Q: The target is a subunit of a eukaryotic SCF E3 ubiquitin ligase complex: MANTTTASSEKSISITTSDGITMNVPRPVAERSILIKNLLEDLGGESEESIPIPNVNEAVMKKVLEWCEHHRSDPPATQDDDSDSRKKSTDIDEWDQKFMQVDQEMLFEIILAANYLDIKALLDVGCKTVANMIKGKSPDEIRKTFNIQNDFTPEEEEQIRRENEWAEDR

The starting binder is a nanobody, numbered sequentially along its chain: QVQLVETGGGLVQPGGSLRLSCTASGFTLDKKHPTWYRQAPGKQRELVAVIYRRGNIPNYTDSVRGRFTISRDNTKNMVYLQMNSLKPEDTAVYYCNVNYLASWGQGTQVTVSS

Modelled complex:
């Protein structure tokens, strides 16, 4: 009886980032992105060509995929959990806290990418991280942190605001 | 010879429109994901629009969503980029590609200026 290591023999997919870099990614890792999962379902098994993905360059995609690899075995996110008021903005596990120890520009890029790629859990962690950065700051300091001309969507700004308000109320 | 040739660029006023064409020769587009990229002077090349194989699932970088439309005609082995409501920020050389391990074409210059 062969003593076979249960190393993953999972299929990988090829994606091409917005700056034109091709990356090979295990399919379960890539499918933590709902955008990519739906695209793969729509394309089926007919294409072996690299799949170009807009909006996310290599540097940001590497960070996003690092997070997705660590969380590849997490239970599927439920869409109803957005309203769970028992979660605090500071309730981020230790690995995620370390992962988010990046410069502010990269942090904002990760948040934008998570929203675009529809990776809800990563978006939540990113928005909580930003909420913690601005806790206790004046409106002027918050404006400086966000730079009123930043690229956050209204949805992302609202989520950050909600997380900050809950943290301060508690 | 495998080749992608971009045409249709030009000078246009802000708010104007242009239609870019990309002609493929030496291979067929039908199982590829034709993609438009652009590169402004001093900047990195960036993906603008992709149309995924066998048709009709387009995707766009956020800065052009709603203004640009990518399409393909597999019978003519061509890909198009309809660019509406052009802004000075859209000024760049535009390239099409389906295998960016291959060399890039000459591109087509789009200049948006008043």
């Amino acid at each position: 009886m062969a003593n076979t290591t249960t190393a993953s023999s999972e299929k990988s997919i090829s994606i091409t980032t917005s700056d034109g870099i091709t990356m090979n990614v295990p399919r379960p890792v890539a499918e933590r992105s709902i955008l990519i999962k739906n695209l793969l379902e729509d394309l089926g098994g007919e294409s072996e060509e690299s799949i170009p993905i807009p909006n996310v360059n290599e540097a940001v995609m590497k960070k996003v995929l690092e997070w997705c690899e660590h969380h590849r075995s997490d239970p599927p996110a439920t869409q109803d959990d957005d309203s769970d008021s028992r979660k605090k903005s500071t309730d981020i596990d230790e690995w995620d806290q370390k992962f988010m120890q990046v410069d502010q520009e990269m942090l904002f890029e990760i948040i934008l990418a998570a929203n675009y790629l529809d990776i809800k859990a990563l978006l939540d962690v990113g928005c909580k991280t930003v909420a913690n950065m601005i806790k206790g700051k004046s409106p002027d300091e918050i404006r400086k942190t966000f730079n009123i001309q930043n690229d956050f969507t209204p949805e992302e700004e609202e989520q950050i605001r909600r997380e900050n308000e809950w943290a301060e109320d508690r | 010879q495998v080749q992608l040739v971009e045409t249709g660029g030009g000078l246009v006023q802000p708010g104007g429109s242009l239609r870019l064409s990309c002609t493929a020769s030496g291979f067929t587009l039908d199982k590829k994901h034709p993609t438009w990229y652009r590169q402004a002077p001093g900047k990195q090349r960036e993906l603008v629009a992709v149309i995924y194989r066998r048709g009709n699932i387009p995707n766009y970088t956020d800065s052009v969503r709603g203004r640009f439309t990518i399409s393909r005609d597999n019978t003519k082995n061509m890909v198009y980029l309809q660019m509406n409501s052009l802004k000075p920020e859209d000024t760049a050389v535009y390239y099409c590609n389906v295998n960016y391990l291959a060399s890039w074409g000459q591109g087509t210059q789009v200049t948006v200026s008043s």

A: All structures and binding outcomes here are computed predictions, not experimental measurements.

Q: The binder's Y100, in CDR3, has no lasting contact with the target. What does Y100G do to the strength of the complex?

A: It is predicted to strengthen it, and this mutant becomes the reference. Glycine makes no lasting contact either, so the contacts leave the gain unexplained.

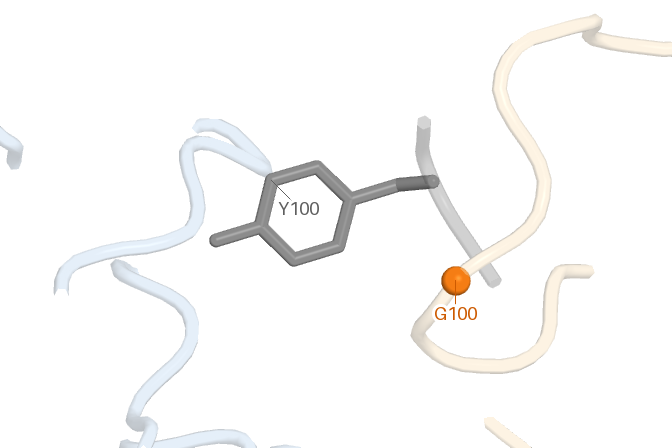
Y100G, with no target residue near enough to draw; close-ups show old side chains in gray, new ones in orange and target residues in blue. In every panel, a dashed line is a polar contact in that particular model; some don't hold up in repeat predictions, and the text doesn't count them.

Q: The binder's H33 rests on target P52, T35 grazes that proline, and N59 lies against target P54. Does the H33D, T35P, N59S mutant enhance binding?

A: No, predicted binding falls sharply, and no reliable bound arrangement emerges. Lost packing or a backbone distorted by proline could be responsible, but the mutations cannot be judged separately.

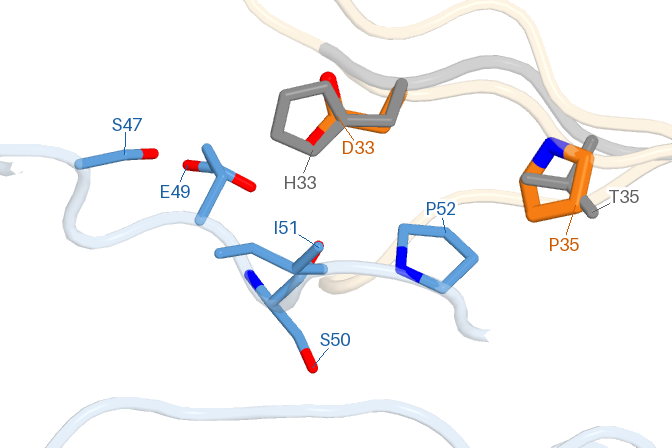
H33D and T35P, with target S47, E49, S50, I51 and P52.

Q: In CDR2, the binder's Y52 sits against target L39, L43, I51 and P52 and hydrogen-bonds to the P52 backbone. Does Y52F improve recognition?

A: No, predicted recognition is much worse, with no convincing placement on the target. Only the hydroxyl is removed, which suggests that its hydrogen bond anchors the ring in this hydrophobic patch.

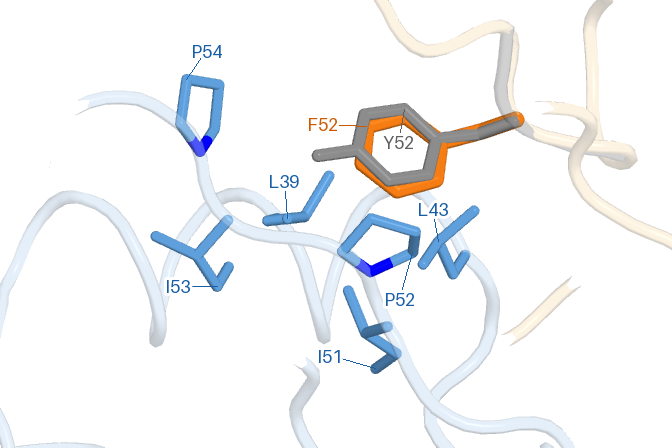
Y52F, with target L39, L43, I51 and P52.

Q: The binder's N99, in CDR3, brushes target T16, E49 and S50. What does N99D do to the complex?

A: It weakens it in the prediction. The binder shifts, and the aspartate lies against target E49 and S50. Repulsion from the negatively charged E49 is the likely cost.

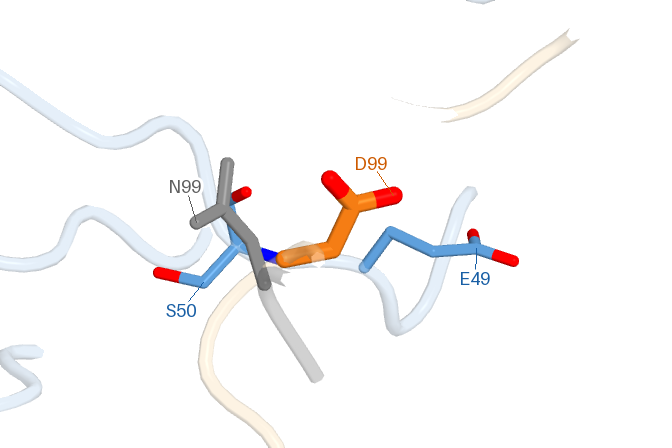
N99D, with target E49 and S50.

Q: The binder's R54 contacts target L43, and N99 still makes only glancing contacts. Does R54K with N99P enhance binding?

A: Yes, it enhances predicted binding, and both mutations enter the reference. K54 keeps the L43 contact, P99 settles against target S50 and P52, and the binder's D62 gains packing on target N55. Proline may supply a snug, uncharged surface and stiffen CDR3, though neither mutation is tested alone.

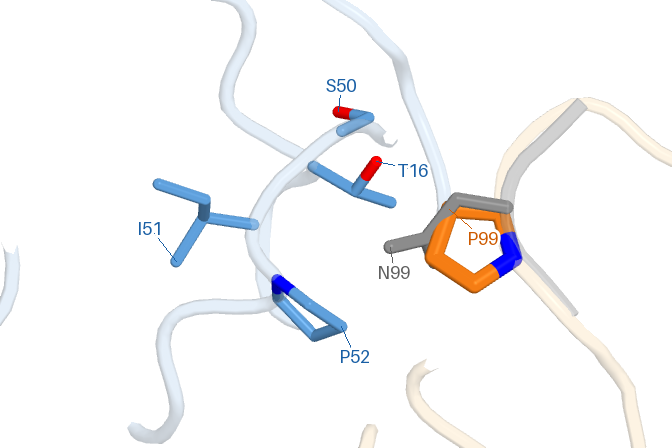
N99P, with target T16, S50, I51 and P52.

Q: The binder's Y52 occupies the hydrophobic patch, and I57 leans on target D42. Does Y52K with I57R improve recognition?

A: No, recognition is predicted to worsen greatly, and no dependable complex forms. Arginine might in principle pair with D42, but lysine probably replaces neither the tyrosine's ring nor its hydrogen bond.

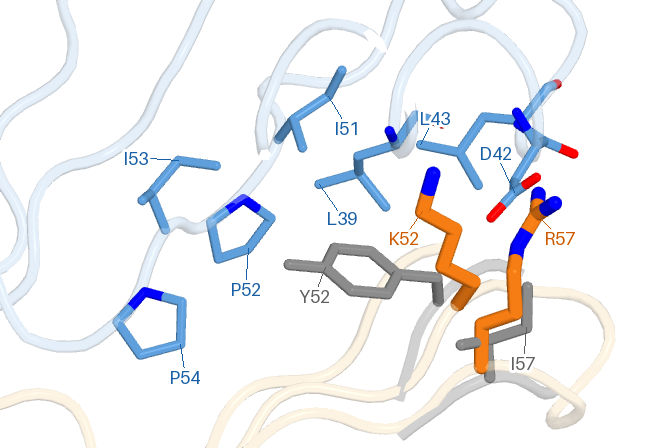
Y52K and I57R, with target L39, D42, L43, I51 and P52.

Q: The binder's K31 skims target E49, K32 forms a salt bridge with it, and I57 contacts target D42. What do K31Y, K32H and I57P do together?

A: They greatly weaken the modelled complex, leaving its arrangement uncertain. Losing positive charge beside E49 may hurt, as may a proline in CDR2.

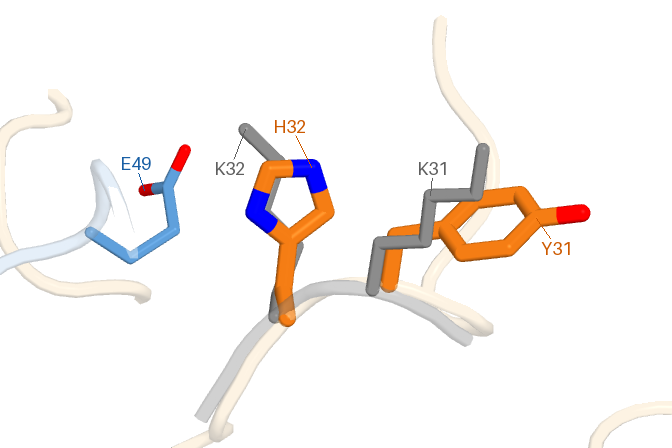
K31Y and K32H, with target E49.

Q: Does Y52D, replacing the binder's ring against target L39, L43, I51 and P52, enhance binding?

A: No, it sharply reduces predicted binding, with no credible fit. Aspartate is presumably too short and too polar for this patch, and it cannot normally donate a hydrogen bond to the backbone.

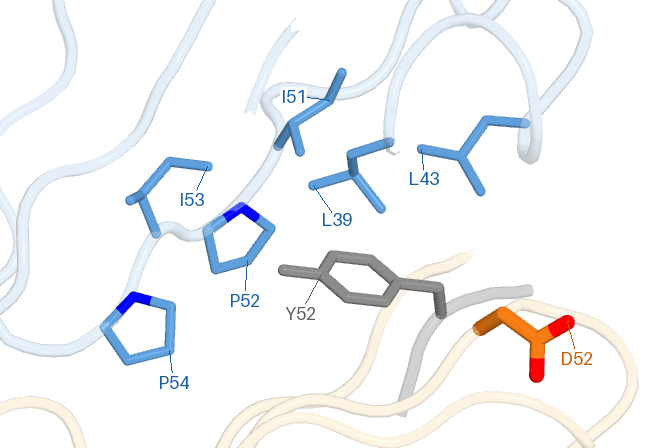
Y52D, with target L39, L43, I51 and P52.

Q: The binder's K32 pairs with target E49, R53 grazes target L43 and S47, and G100 has no regular partner. Does K32R, R53S, G100D improve recognition?

A: Yes, predicted recognition improves, making this the reference. R32 keeps the salt bridge, S53 makes no lasting contact, and D100 brushes target T22, E49 and S50. The binder's H33 gains a hydrogen bond to target S47 and a backbone one to E49, while P99 now also meets E49. A closer fit around that target loop may explain the gain, which belongs to the set as a whole.

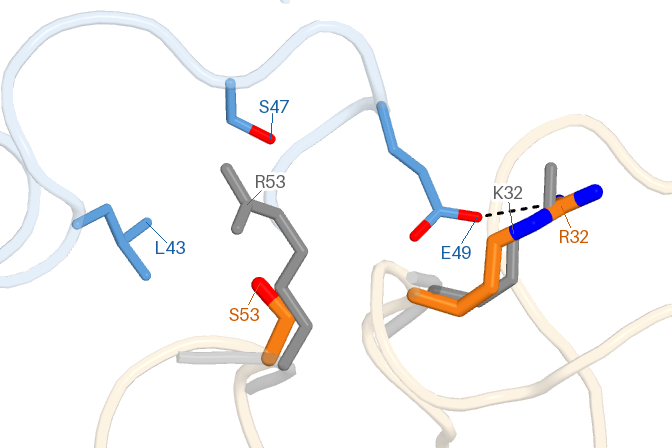
K32R and R53S, with target L43, S47 and E49.

Q: The binder's T35 rests on target P52, and P99 on target E49, S50 and P52. What does T35M with P99F do to the complex?

A: It is predicted to weaken it greatly, and no trustworthy arrangement remains. Both replacements are larger, so crowding around the target's P52 is a plausible cause.

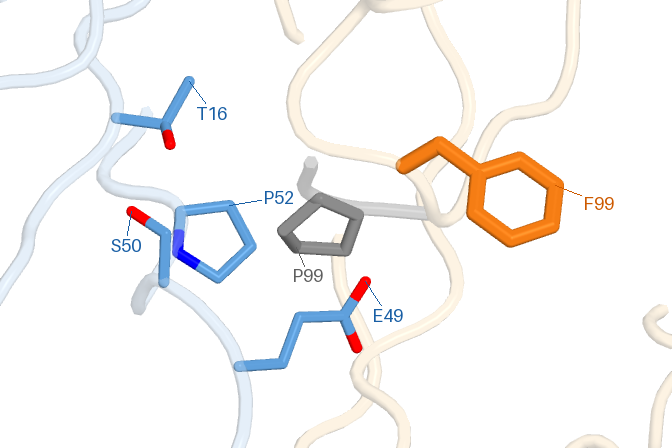
P99F, with target T16, E49, S50 and P52.

Q: The binder's N59 lies against target P54 and hydrogen-bonds to target Y116. Does N59F enhance binding?

A: No, computed binding drops steeply. The ring reaches target L35, L39 and P54, but the Y116 bond disappears, as does the backbone bond from the binder's H33 to target E49. Extra hydrophobic contact apparently cannot repay those losses.

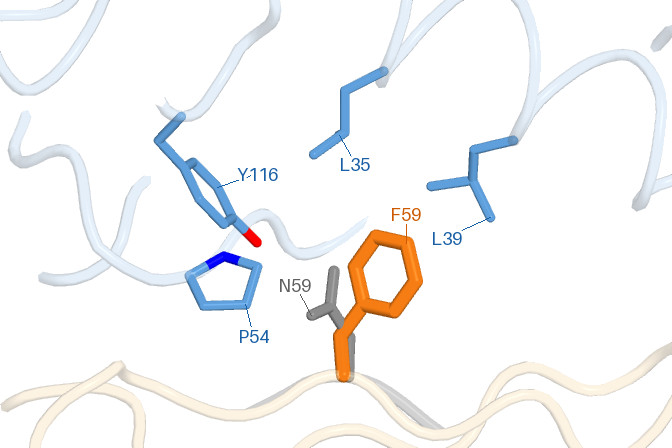
N59F, with target L35, L39, P54 and Y116.

Q: The binder's R32 pairs with target E49, K54 touches target L43, and P99 meets target E49, S50 and P52. Does R32L, K54Q, P99Y improve recognition?

A: No, it is far worse in the prediction. L32 touches E49 without a salt bridge, and Q54 contacts target D42 and L43. Y99 hydrogen-bonds to target T22 and keeps S50 but leaves P52. The binder's H33 loses its hold on E49, and D100 sits near that like charge. The weakened grip on E49 probably outweighs the new bond.

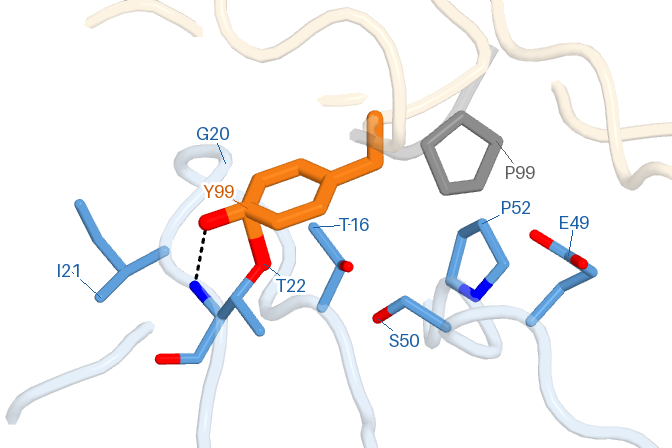
P99Y, with target T22, E49, S50 and P52.

Q: What does R32I, T35S, P99A do, given the binder's R32 salt bridge to target E49 and the packing of T35 and P99 on target P52?

A: It weakens the predicted complex. I32 only packs against E49, S35 hardly reaches P52, and A99 retains just target S50. The binder's H33 and L47 pick up target I51 and I53 respectively, but H33's backbone bond to E49 goes, and D100 again neighbors that acid. Lost charge pairing and looser packing may both contribute.

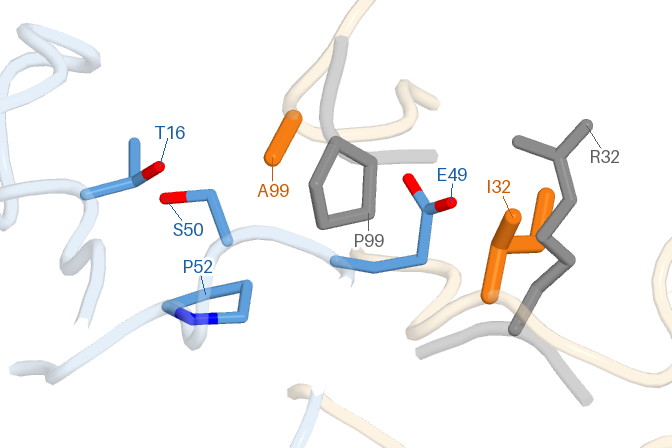
P99A and R32I, with target E49, S50 and P52.

Q: The binder's R32 pairs with target E49, while Y52 contacts target L39, I51 and P52. Does R32G with Y52H enhance binding?

A: No, it reduces predicted binding. G32 scarcely reaches E49, and H52 keeps only L39, without the hydrogen bond to P52. The binder's H33 gains target I51 but loses its backbone bond to E49. Two likely anchors weaken at once, so neither takes the blame alone.

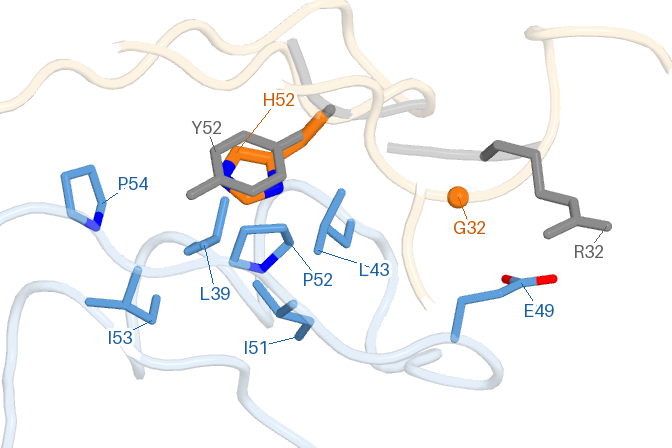
Y52H and R32G, with target L39, E49, I51 and P52.

Q: The binder's D100 lightly touches target T22, E49 and S50. Does D100F improve recognition?

A: No, predicted recognition is essentially unaffected, and the reference keeps aspartate. F100 hydrogen-bonds to E49 through the backbone, so the side chain seems to matter little here.

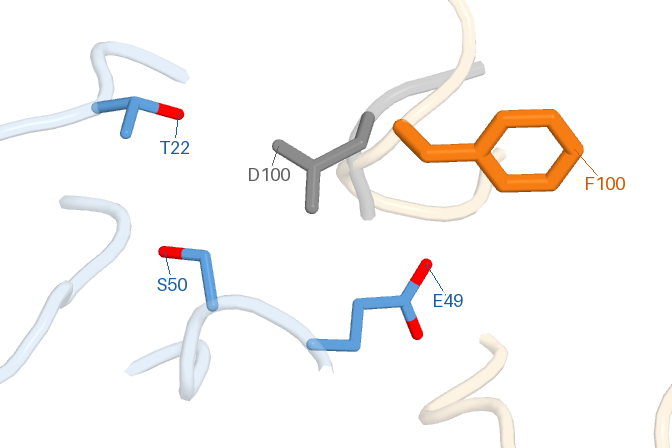
D100F, with target T22, E49 and S50.

Q: The binder's R32 pairs with target E49, H33 hydrogen-bonds to target S47 and E49, and Y52 to target P52. What does R32S, H33R, Y52F do to the complex?

A: It greatly weakens it in the prediction, with no reliable binding arrangement. Y52F alone is similarly damaging in an earlier reference, so this says little about the other two mutations.

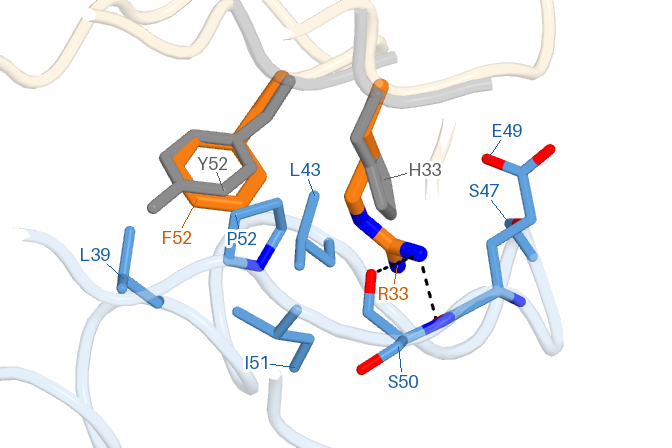
H33R and Y52F, with target L39, S47, E49, I51 and P52.

Q: Which design is best overall?

A: The one carrying K32R, R53S, R54K, N99P and Y100D relative to the start. It is predicted to bind far better than the starting nanobody, with moderate confidence in its interface: QVQLVETGGGLVQPGGSLRLSCTASGFTLDKRHPTWYRQAPGKQRELVAVIYSKGNIPNYTDSVRGRFTISRDNTKNMVYLQMNSLKPEDTAVYYCNVPDLASWGQGTQVTVSS

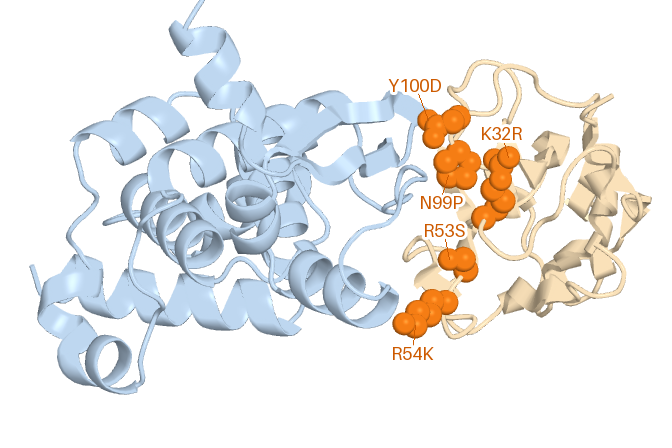
The final complex, with the target pale blue, the binder pale orange and the changed side chains as orange spheres.

Q: What does this target want from a binder?

A: The predictions favor tyrosine at binder position 52, with its ring on target L39, I51 and P52 and its hydroxyl bonded to the P52 backbone. They also favor asparagine at 59, bonded to target Y116. Single mutations support both.

Around target E49, they favor a positive side chain at binder position 32, histidine at 33 and a compact proline at 99, although that evidence comes mostly from combined mutations. The binder's framework adds contacts that no mutant tests: L47 with target S18, P52 and P54, and T61 and D62 with target N55. Binder position 100 is more permissive.

The predictions argue against an acid at binder position 99, probably against bulky rings there too, and against trading the interface's hydrogen bonds or salt bridge for more hydrophobic contact.